Biochemist: The target is a bacterial protein containing a HicB-like antitoxin domain: MKQKVLNYTAVFQKEPDGGYTVFVPMLPGCVSYGEDLEEAKKMINEAIELYIESLSEHKEEIPTEENIFYSQININPSKLNTSYA

The starting antibody Fv, numbered sequentially along each chain, is: VH: QVQLVQSGAEVKKPGASVKVSCKASGYISPYQSMNWMRQAPGQGLEWMGWIVPVGNATTYADKFQGRVTFTLDTSISTAYMELSRLRSDDTAVYYCARQNLGPRGYGLDYWGQGTLVTVSS VL: DVVMTQSPLSLPVTLGQPASISCRSSQSLLLSSGKNYLHWYLQKPGQSPQLLIYLASNRFSGVPDRFSGSGSGTDFTLKISRVEAEDVGVYYCMQSLDLRPTFGQGTKLEIK

Computed backbone of the complex, before any changes:
């Protein structure tokens, strides 16, 4: 499948001492670091490629996000049943 | 500073199992892998595999697949390595080490003190 | 798996003289980021390994500047400009290119 694009969600965590750690929920152990967001994004892309190559080399199934999607759910704290209006 | 303290030395007979613990005394990111290595007497370092706290994901070196199990008890910040069906050539010092992802770069930055496992008949 | 080959395996050195250790990988450790995923460790007698150099050329915190790393792709070198008594031990290179790290065989540095 030459034209199939694998898509993975990456989660960036800003570090207290600077930079970002990055992980990929669907690829356990696929992590990287960058001094800024641009570098961190490049480094996790590189890590994902290596992760996928390793899975393929060892004949392991490559996970996909095909049936997974992410969304933010907004909660209005004033609508919570913590007070009676 | 993170410190990794491993359980004490063990003497086992062939065919038995051993379980080595590695307790962290400091912050360990749930995204950092805990790696296990061993070193037979007079030999070099050999990577056995890793476990990542998030999802308890594990990877085992092919040589140990089917004989080794990594587990994690996050409530006491302790990782475990259990090696079964022990043979005399499993005699080694076993190390845990943390993967470094911070500003100081990559590699295994903190290592446990090692646990000698002796397998003899 | 990526095979890491060190030379020499035994390195007797006169105190105060330079030392050089070579590490060769079976495939390139250089990625498009420009980084080489090669690290150096020292295991002093009776101790756990300790990180010296990460990403081929960066000294880890607290490592004296007499230690330096160089190289790219498949060929890497660790140099000690002036060997001190505390430098005795076994040096290992390690690749972290794929998710299954591998170590070189080790180079035992001894004072003559």

Structural biologist: All the structures and binding changes we discuss are computed predictions, not experimental observations.

Biochemist: What happens in the first round, with heavy-chain p.Tyr106Leu?

Structural biologist: Tyr106, in CDR-H3, hydrogen-bonds to the backbone of target Tyr33. With leucine, predicted binding is about the same, so the starting design remains our reference, the best so far. The variant cannot be placed reliably on the target, which leaves the result unexplained.

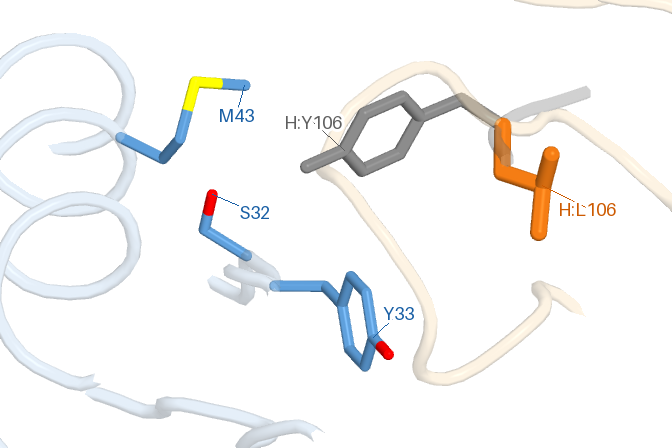
Heavy-chain p.Tyr106Leu, with the old side chain in gray, the new one in orange, and target Ser32, Tyr33 and Met43 in blue. Dashes in these pictures mark polar contacts in a single prediction; a bond that most other predictions lack is treated as absent in the text.

Biochemist: What about heavy-chain p.Ser33Arg?

Structural biologist: This CDR-H1 serine has no consistent partner on the target. The modelled interface improves greatly, and the variant becomes the reference. Arginine hydrogen-bonds to the backbone of target Gly29, and the antibody shifts. Heavy-chain Tyr31 moves from target Phe23 to Tyr33, while heavy-chain Pro30 and Val54 settle against target Thr21 and Phe23, respectively. Light-chain Ser32 and Ser33 lose their backbone hydrogen bonds to target Glu46. Arginine's reach probably helps, though the repositioning may matter as much as its own bond.

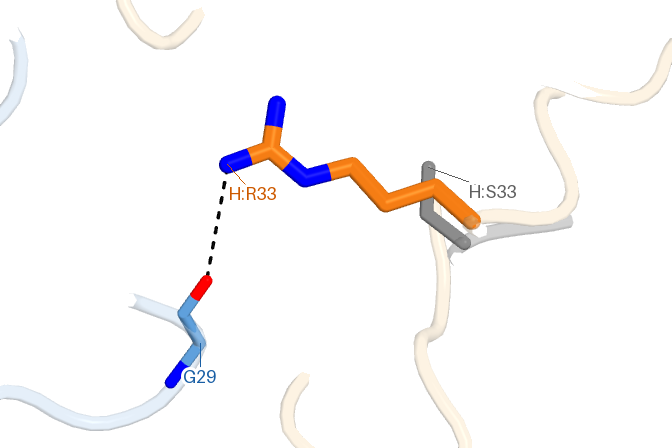
Heavy-chain p.Ser33Arg beside target Gly29, with the old binder superimposed on the new pose.

Biochemist: With that arginine in place, how does heavy-chain p.Tyr31Asp fare?

Structural biologist: Tyr31 of CDR-H1 rests against target Ser32 and Tyr33. The variant is a much poorer predicted binder. Aspartate touches target Val31 and Ser32 but misses Tyr33, and heavy-chain Leu101 loses its backbone hydrogen bond to target Ser32. A short, charged group probably cannot replace the ring's broad packing surface.

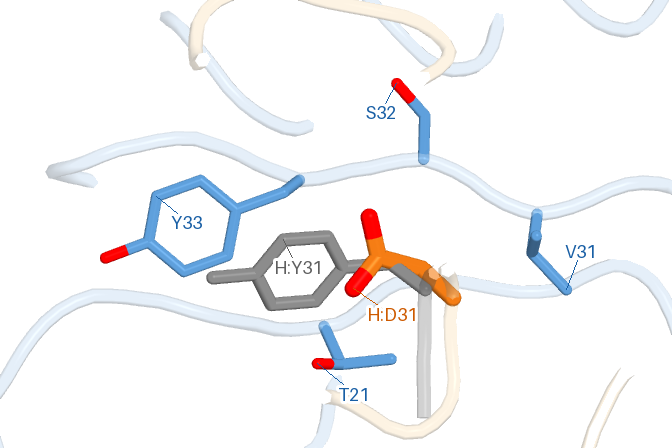
Heavy-chain p.Tyr31Asp with target Thr21, Val31, Ser32 and Tyr33.

Biochemist: And heavy-chain p.Val54Leu, in CDR-H2?

Structural biologist: The valine lies against target Phe23. The calculation has no clear preference, so valine stays. Leucine also reaches target Val31, but the bond from heavy-chain Arg33 to target Gly29 disappears, so gain and loss may cancel.

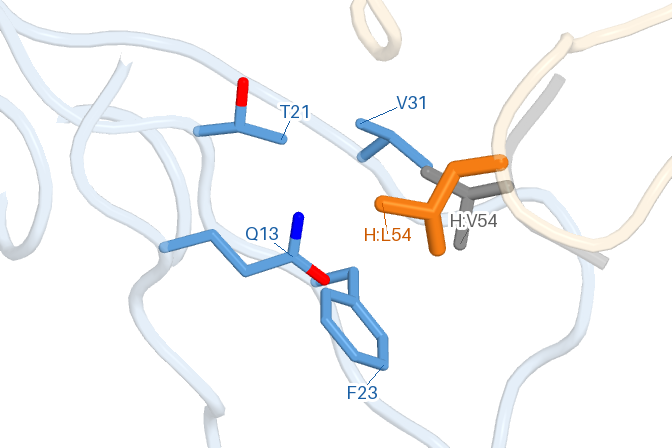
Heavy-chain p.Val54Leu with target Gln13, Thr21, Phe23 and Val31.

Biochemist: What does light-chain p.Leu99Tyr do?

Structural biologist: Leu99, in CDR-L3, contacts target Tyr51 and Ser54, and its backbone hydrogen-bonds to that serine. The mutation is expected to reduce affinity. Tyrosine keeps those interactions, touches target Leu55 and bonds to target Glu60, but light-chain Asp98 loses its hydrogen bond to target Ser54. Disturbing a neighbor may cost more than the added contacts return.

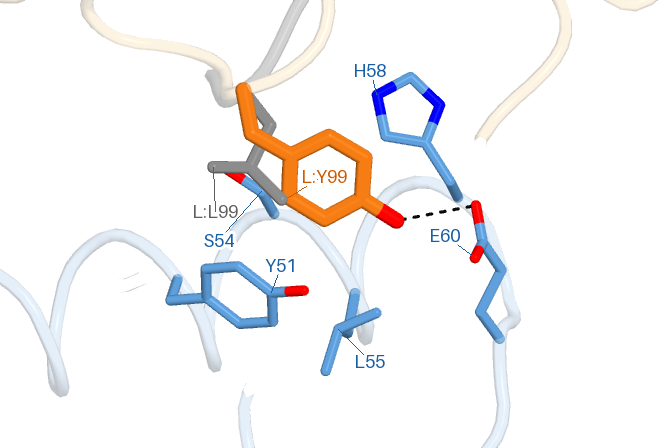
Light-chain p.Leu99Tyr with target Tyr51, Ser54, Leu55, His58 and Glu60.

Biochemist: How about heavy-chain p.Gly102Met?

Structural biologist: This CDR-H3 glycine only grazes target Ser32, Tyr33 and Met43. The modelled interface deteriorates sharply. Methionine meets target Ser32 and the target's helical residues Glu46, Ala47 and Leu50. Those contacts may reflect crowding, or the loop may need a backbone shape that glycine adopts more easily.

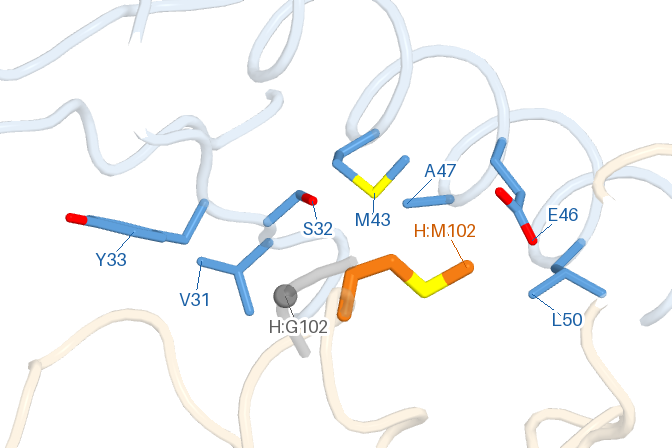
Heavy-chain p.Gly102Met among target Val31, Ser32, Tyr33, Met43, Glu46, Ala47 and Leu50.

Biochemist: What comes of heavy-chain p.Pro30Thr?

Structural biologist: Pro30, in CDR-H1, sits against target Glu15 and Thr21. Threonine is disfavored by the calculation. It makes no lasting contact, suggesting that proline's rigid ring provides a fit or loop shape that threonine cannot.

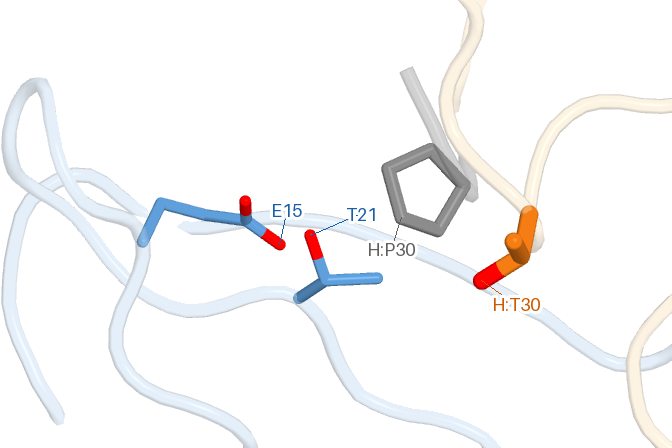
Heavy-chain p.Pro30Thr with target Glu15 and Thr21.

Biochemist: And light-chain p.Leu31Ser, in CDR-L1?

Structural biologist: The leucine touches Glu46, Glu49 and Leu50 on a target helix. Expected affinity is essentially unchanged, and the reference stands. The new serine hydrogen-bonds to target Glu46, as light-chain Ser33 now does too, so polar contacts plausibly offset the lost packing.

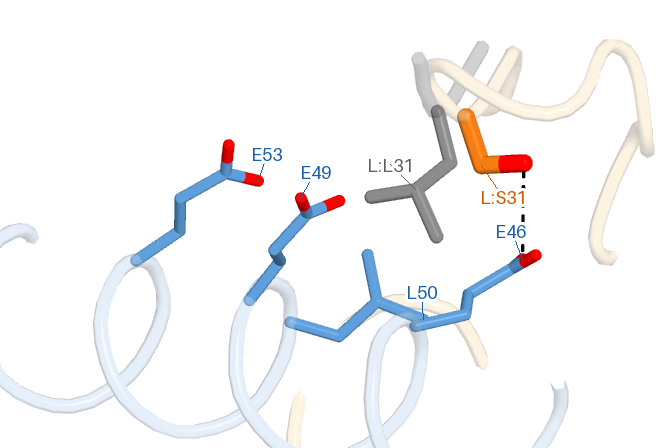
Light-chain p.Leu31Ser with target Glu46, Glu49, Leu50 and Glu53.

Biochemist: How does the round with heavy-chain p.Pro30Tyr go?

Structural biologist: It replaces the same proline that meets target Glu15 and Thr21, and the variant is expected to be a weaker binder. Tyrosine keeps target Thr21 but exchanges Glu15 for Gln13. Since both a small and a large replacement fall short, proline's particular geometry seems to matter.

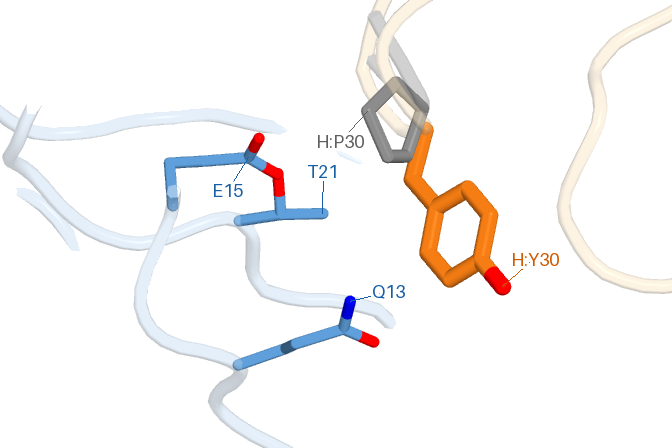
Heavy-chain p.Pro30Tyr with target Gln13, Glu15 and Thr21.

Biochemist: What is the effect of light-chain p.Lys35Tyr?

Structural biologist: Lys35 of CDR-L1 lies along target Glu46 and forms a salt bridge with it. Tyrosine makes this a poorer predicted binder. The ring finds no stable partner, and light-chain Leu31 and Ser32 lose touch with target Glu49. Removing a positive charge from beside this acidic patch is the likely cost.

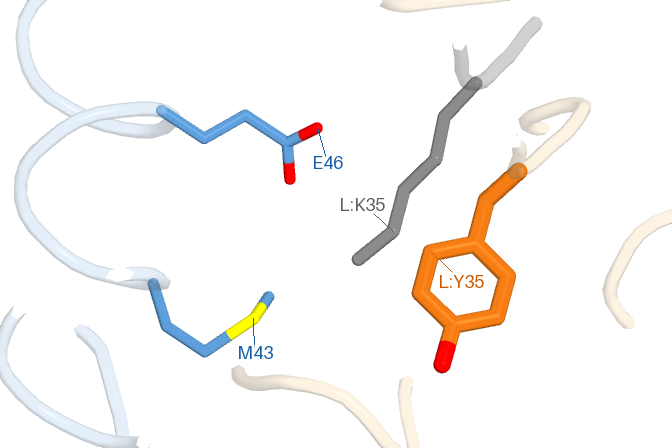
Light-chain p.Lys35Tyr with target Met43 and Glu46.

Biochemist: And light-chain p.Ser33Arg, in the same loop?

Structural biologist: That serine rests on target Glu46. The calculation disfavors the mutation. Arginine keeps the contact, hydrogen-bonds to target Asn45 and forms a salt bridge with target Glu49, so the contacts do not explain the result.

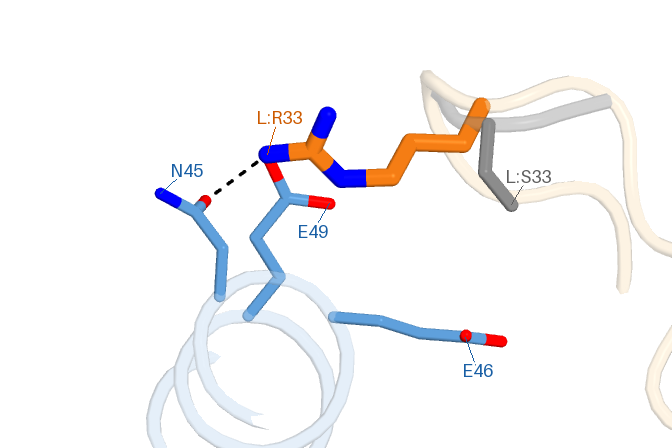
Light-chain p.Ser33Arg with target Asn45, Glu46 and Glu49.

Biochemist: Where does heavy-chain p.Leu101Tyr lead?

Structural biologist: Leu101, in CDR-H3, leans on target Val31, and its backbone hydrogen-bonds to target Ser32. The mutation is expected to reduce affinity greatly. Tyrosine spreads across target Val31, Ser32 and Tyr33 without that bond, while heavy-chain Pro30 leaves target Thr21 and heavy-chain Tyr31 trades target Tyr33 for Gln13 and Phe23. The site seems to suit a moderately sized nonpolar residue, and the ring may displace CDR-H1.

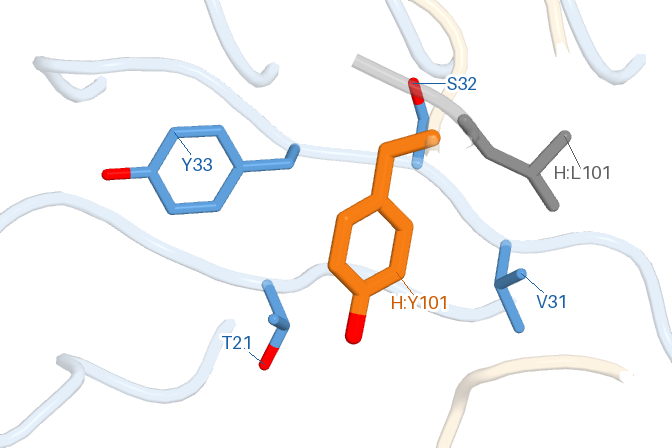
Heavy-chain p.Leu101Tyr with target Thr21, Val31, Ser32 and Tyr33.

Biochemist: What about heavy-chain p.Val52Ser?

Structural biologist: Val52, in CDR-H2, just brushes target Gly29 and Val31. The variant is a better predicted binder and becomes the reference. Serine itself only skims target Val31; elsewhere, heavy-chain Tyr31 gains contact with target Glu15, and heavy-chain Leu101 loses its backbone bond to target Ser32. A smaller residue may let nearby loops settle, but the contacts offer no clear explanation.

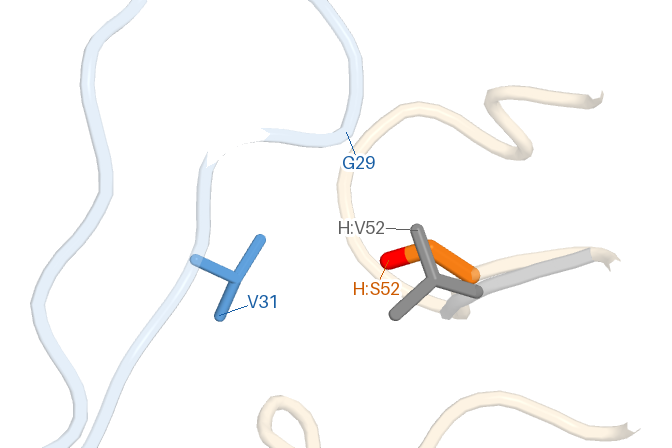
Heavy-chain p.Val52Ser with target Gly29 and Val31.

Biochemist: On that background, what does heavy-chain p.Ser29Lys do?

Structural biologist: Ser29 of CDR-H1 has no persistent target contact. Predicted binding stays about level, so serine is retained. Lysine forms a salt bridge with Asp17 in a target loop, but competition from water may leave that pairing little net value.

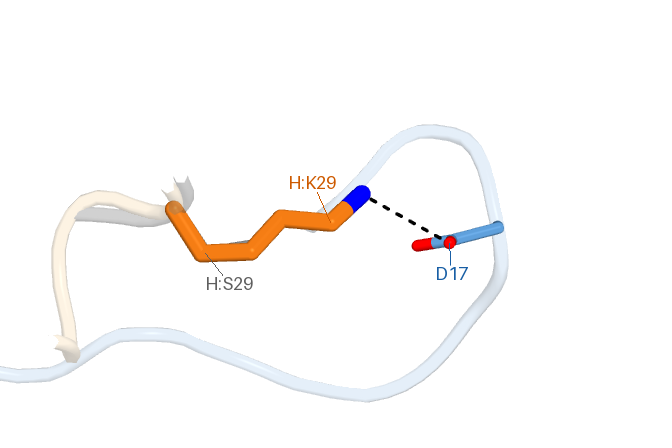
Heavy-chain p.Ser29Lys with target Asp17.

Biochemist: And heavy-chain p.Leu101Glu?

Structural biologist: In the current reference, the leucine still rests on target Val31. Glutamate is strongly disfavored by the calculation. No dependable binding geometry emerges, so its contacts are unknown, but a charge probably suits this nonpolar spot poorly.

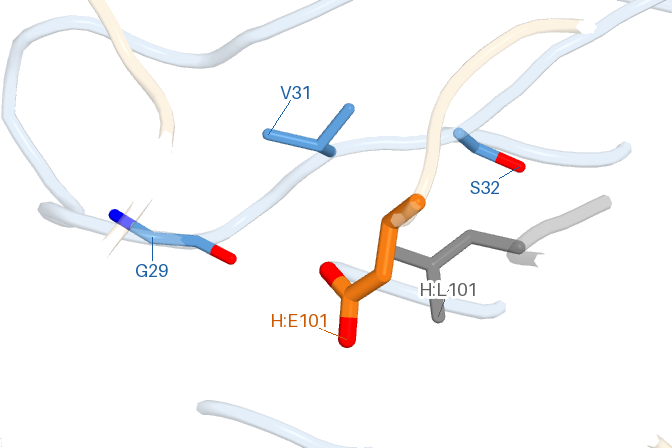
Heavy-chain p.Leu101Glu with target Gly29, Val31 and Ser32.

Biochemist: How does light-chain p.Leu97Tyr fare?

Structural biologist: Leu97, in CDR-L3, contacts target Leu50. The mutation is expected to enhance affinity and joins the reference. Tyrosine keeps that contact while also touching and hydrogen-bonding to target Glu53. A ring tipped with a hydroxyl probably suits these nonpolar and acidic helix neighbors, outweighing the loss of light-chain Leu31's contact with target Glu49 and light-chain Arg100's hydrogen bond to target His58.

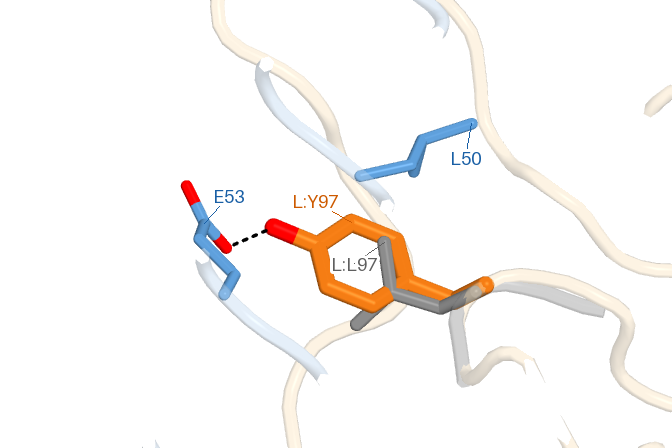
Light-chain p.Leu97Tyr with target Leu50 and Glu53.

Biochemist: Which design comes out best overall?

Structural biologist: The one carrying heavy-chain p.Ser33Arg + p.Val52Ser and light-chain p.Leu97Tyr. It is expected to be a far stronger binder than the starting design, and its interface is modelled with confidence. Its sequence is: VH: QVQLVQSGAEVKKPGASVKVSCKASGYISPYQRMNWMRQAPGQGLEWMGWISPVGNATTYADKFQGRVTFTLDTSISTAYMELSRLRSDDTAVYYCARQNLGPRGYGLDYWGQGTLVTVSS VL: DVVMTQSPLSLPVTLGQPASISCRSSQSLLLSSGKNYLHWYLQKPGQSPQLLIYLASNRFSGVPDRFSGSGSGTDFTLKISRVEAEDVGVYYCMQSYDLRPTFGQGTKLEIK

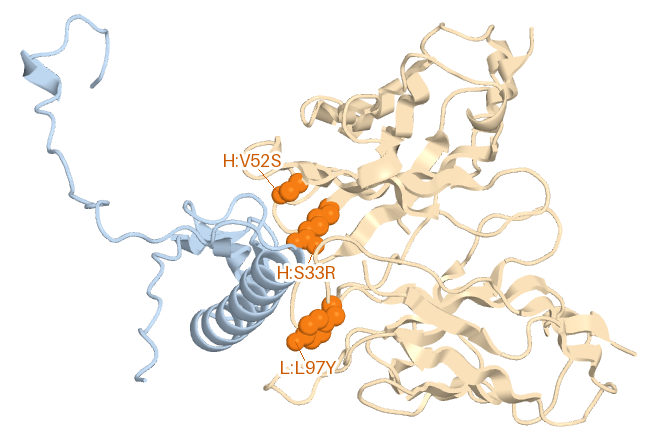
The whole final complex, with the target in pale blue, the binder in pale orange and the side chains that differ from the start as orange spheres.

Biochemist: So what does this target want from a binder?

Structural biologist: Along the target's strands and adjoining loop, the predictions favor a closely fitted heavy chain. That means a long hydrogen-bond donor, Arg33, reaching target Gly29; rigid Pro30 and aromatic Tyr31 against target Glu15 and Thr21; and aliphatic Leu101 on target Val31. Small residues are preferred at heavy-chain positions 52 and 102, serine and glycine respectively.

On the target's helical face, they favor light-chain residues that combine packing with polar bonds: positive Lys35 at target Glu46, Tyr97 across target Leu50 and Glu53, and Leu99 against target Tyr51 with its backbone bonded to target Ser54.

They argue most strongly against bulk at heavy-chain position 102, a large ring or an acid at heavy-chain 101, and a short acid at heavy-chain 31. Extra contacts alone are a poor guide, since even new salt bridges to target Asp17 or Glu49 bring no predicted gain.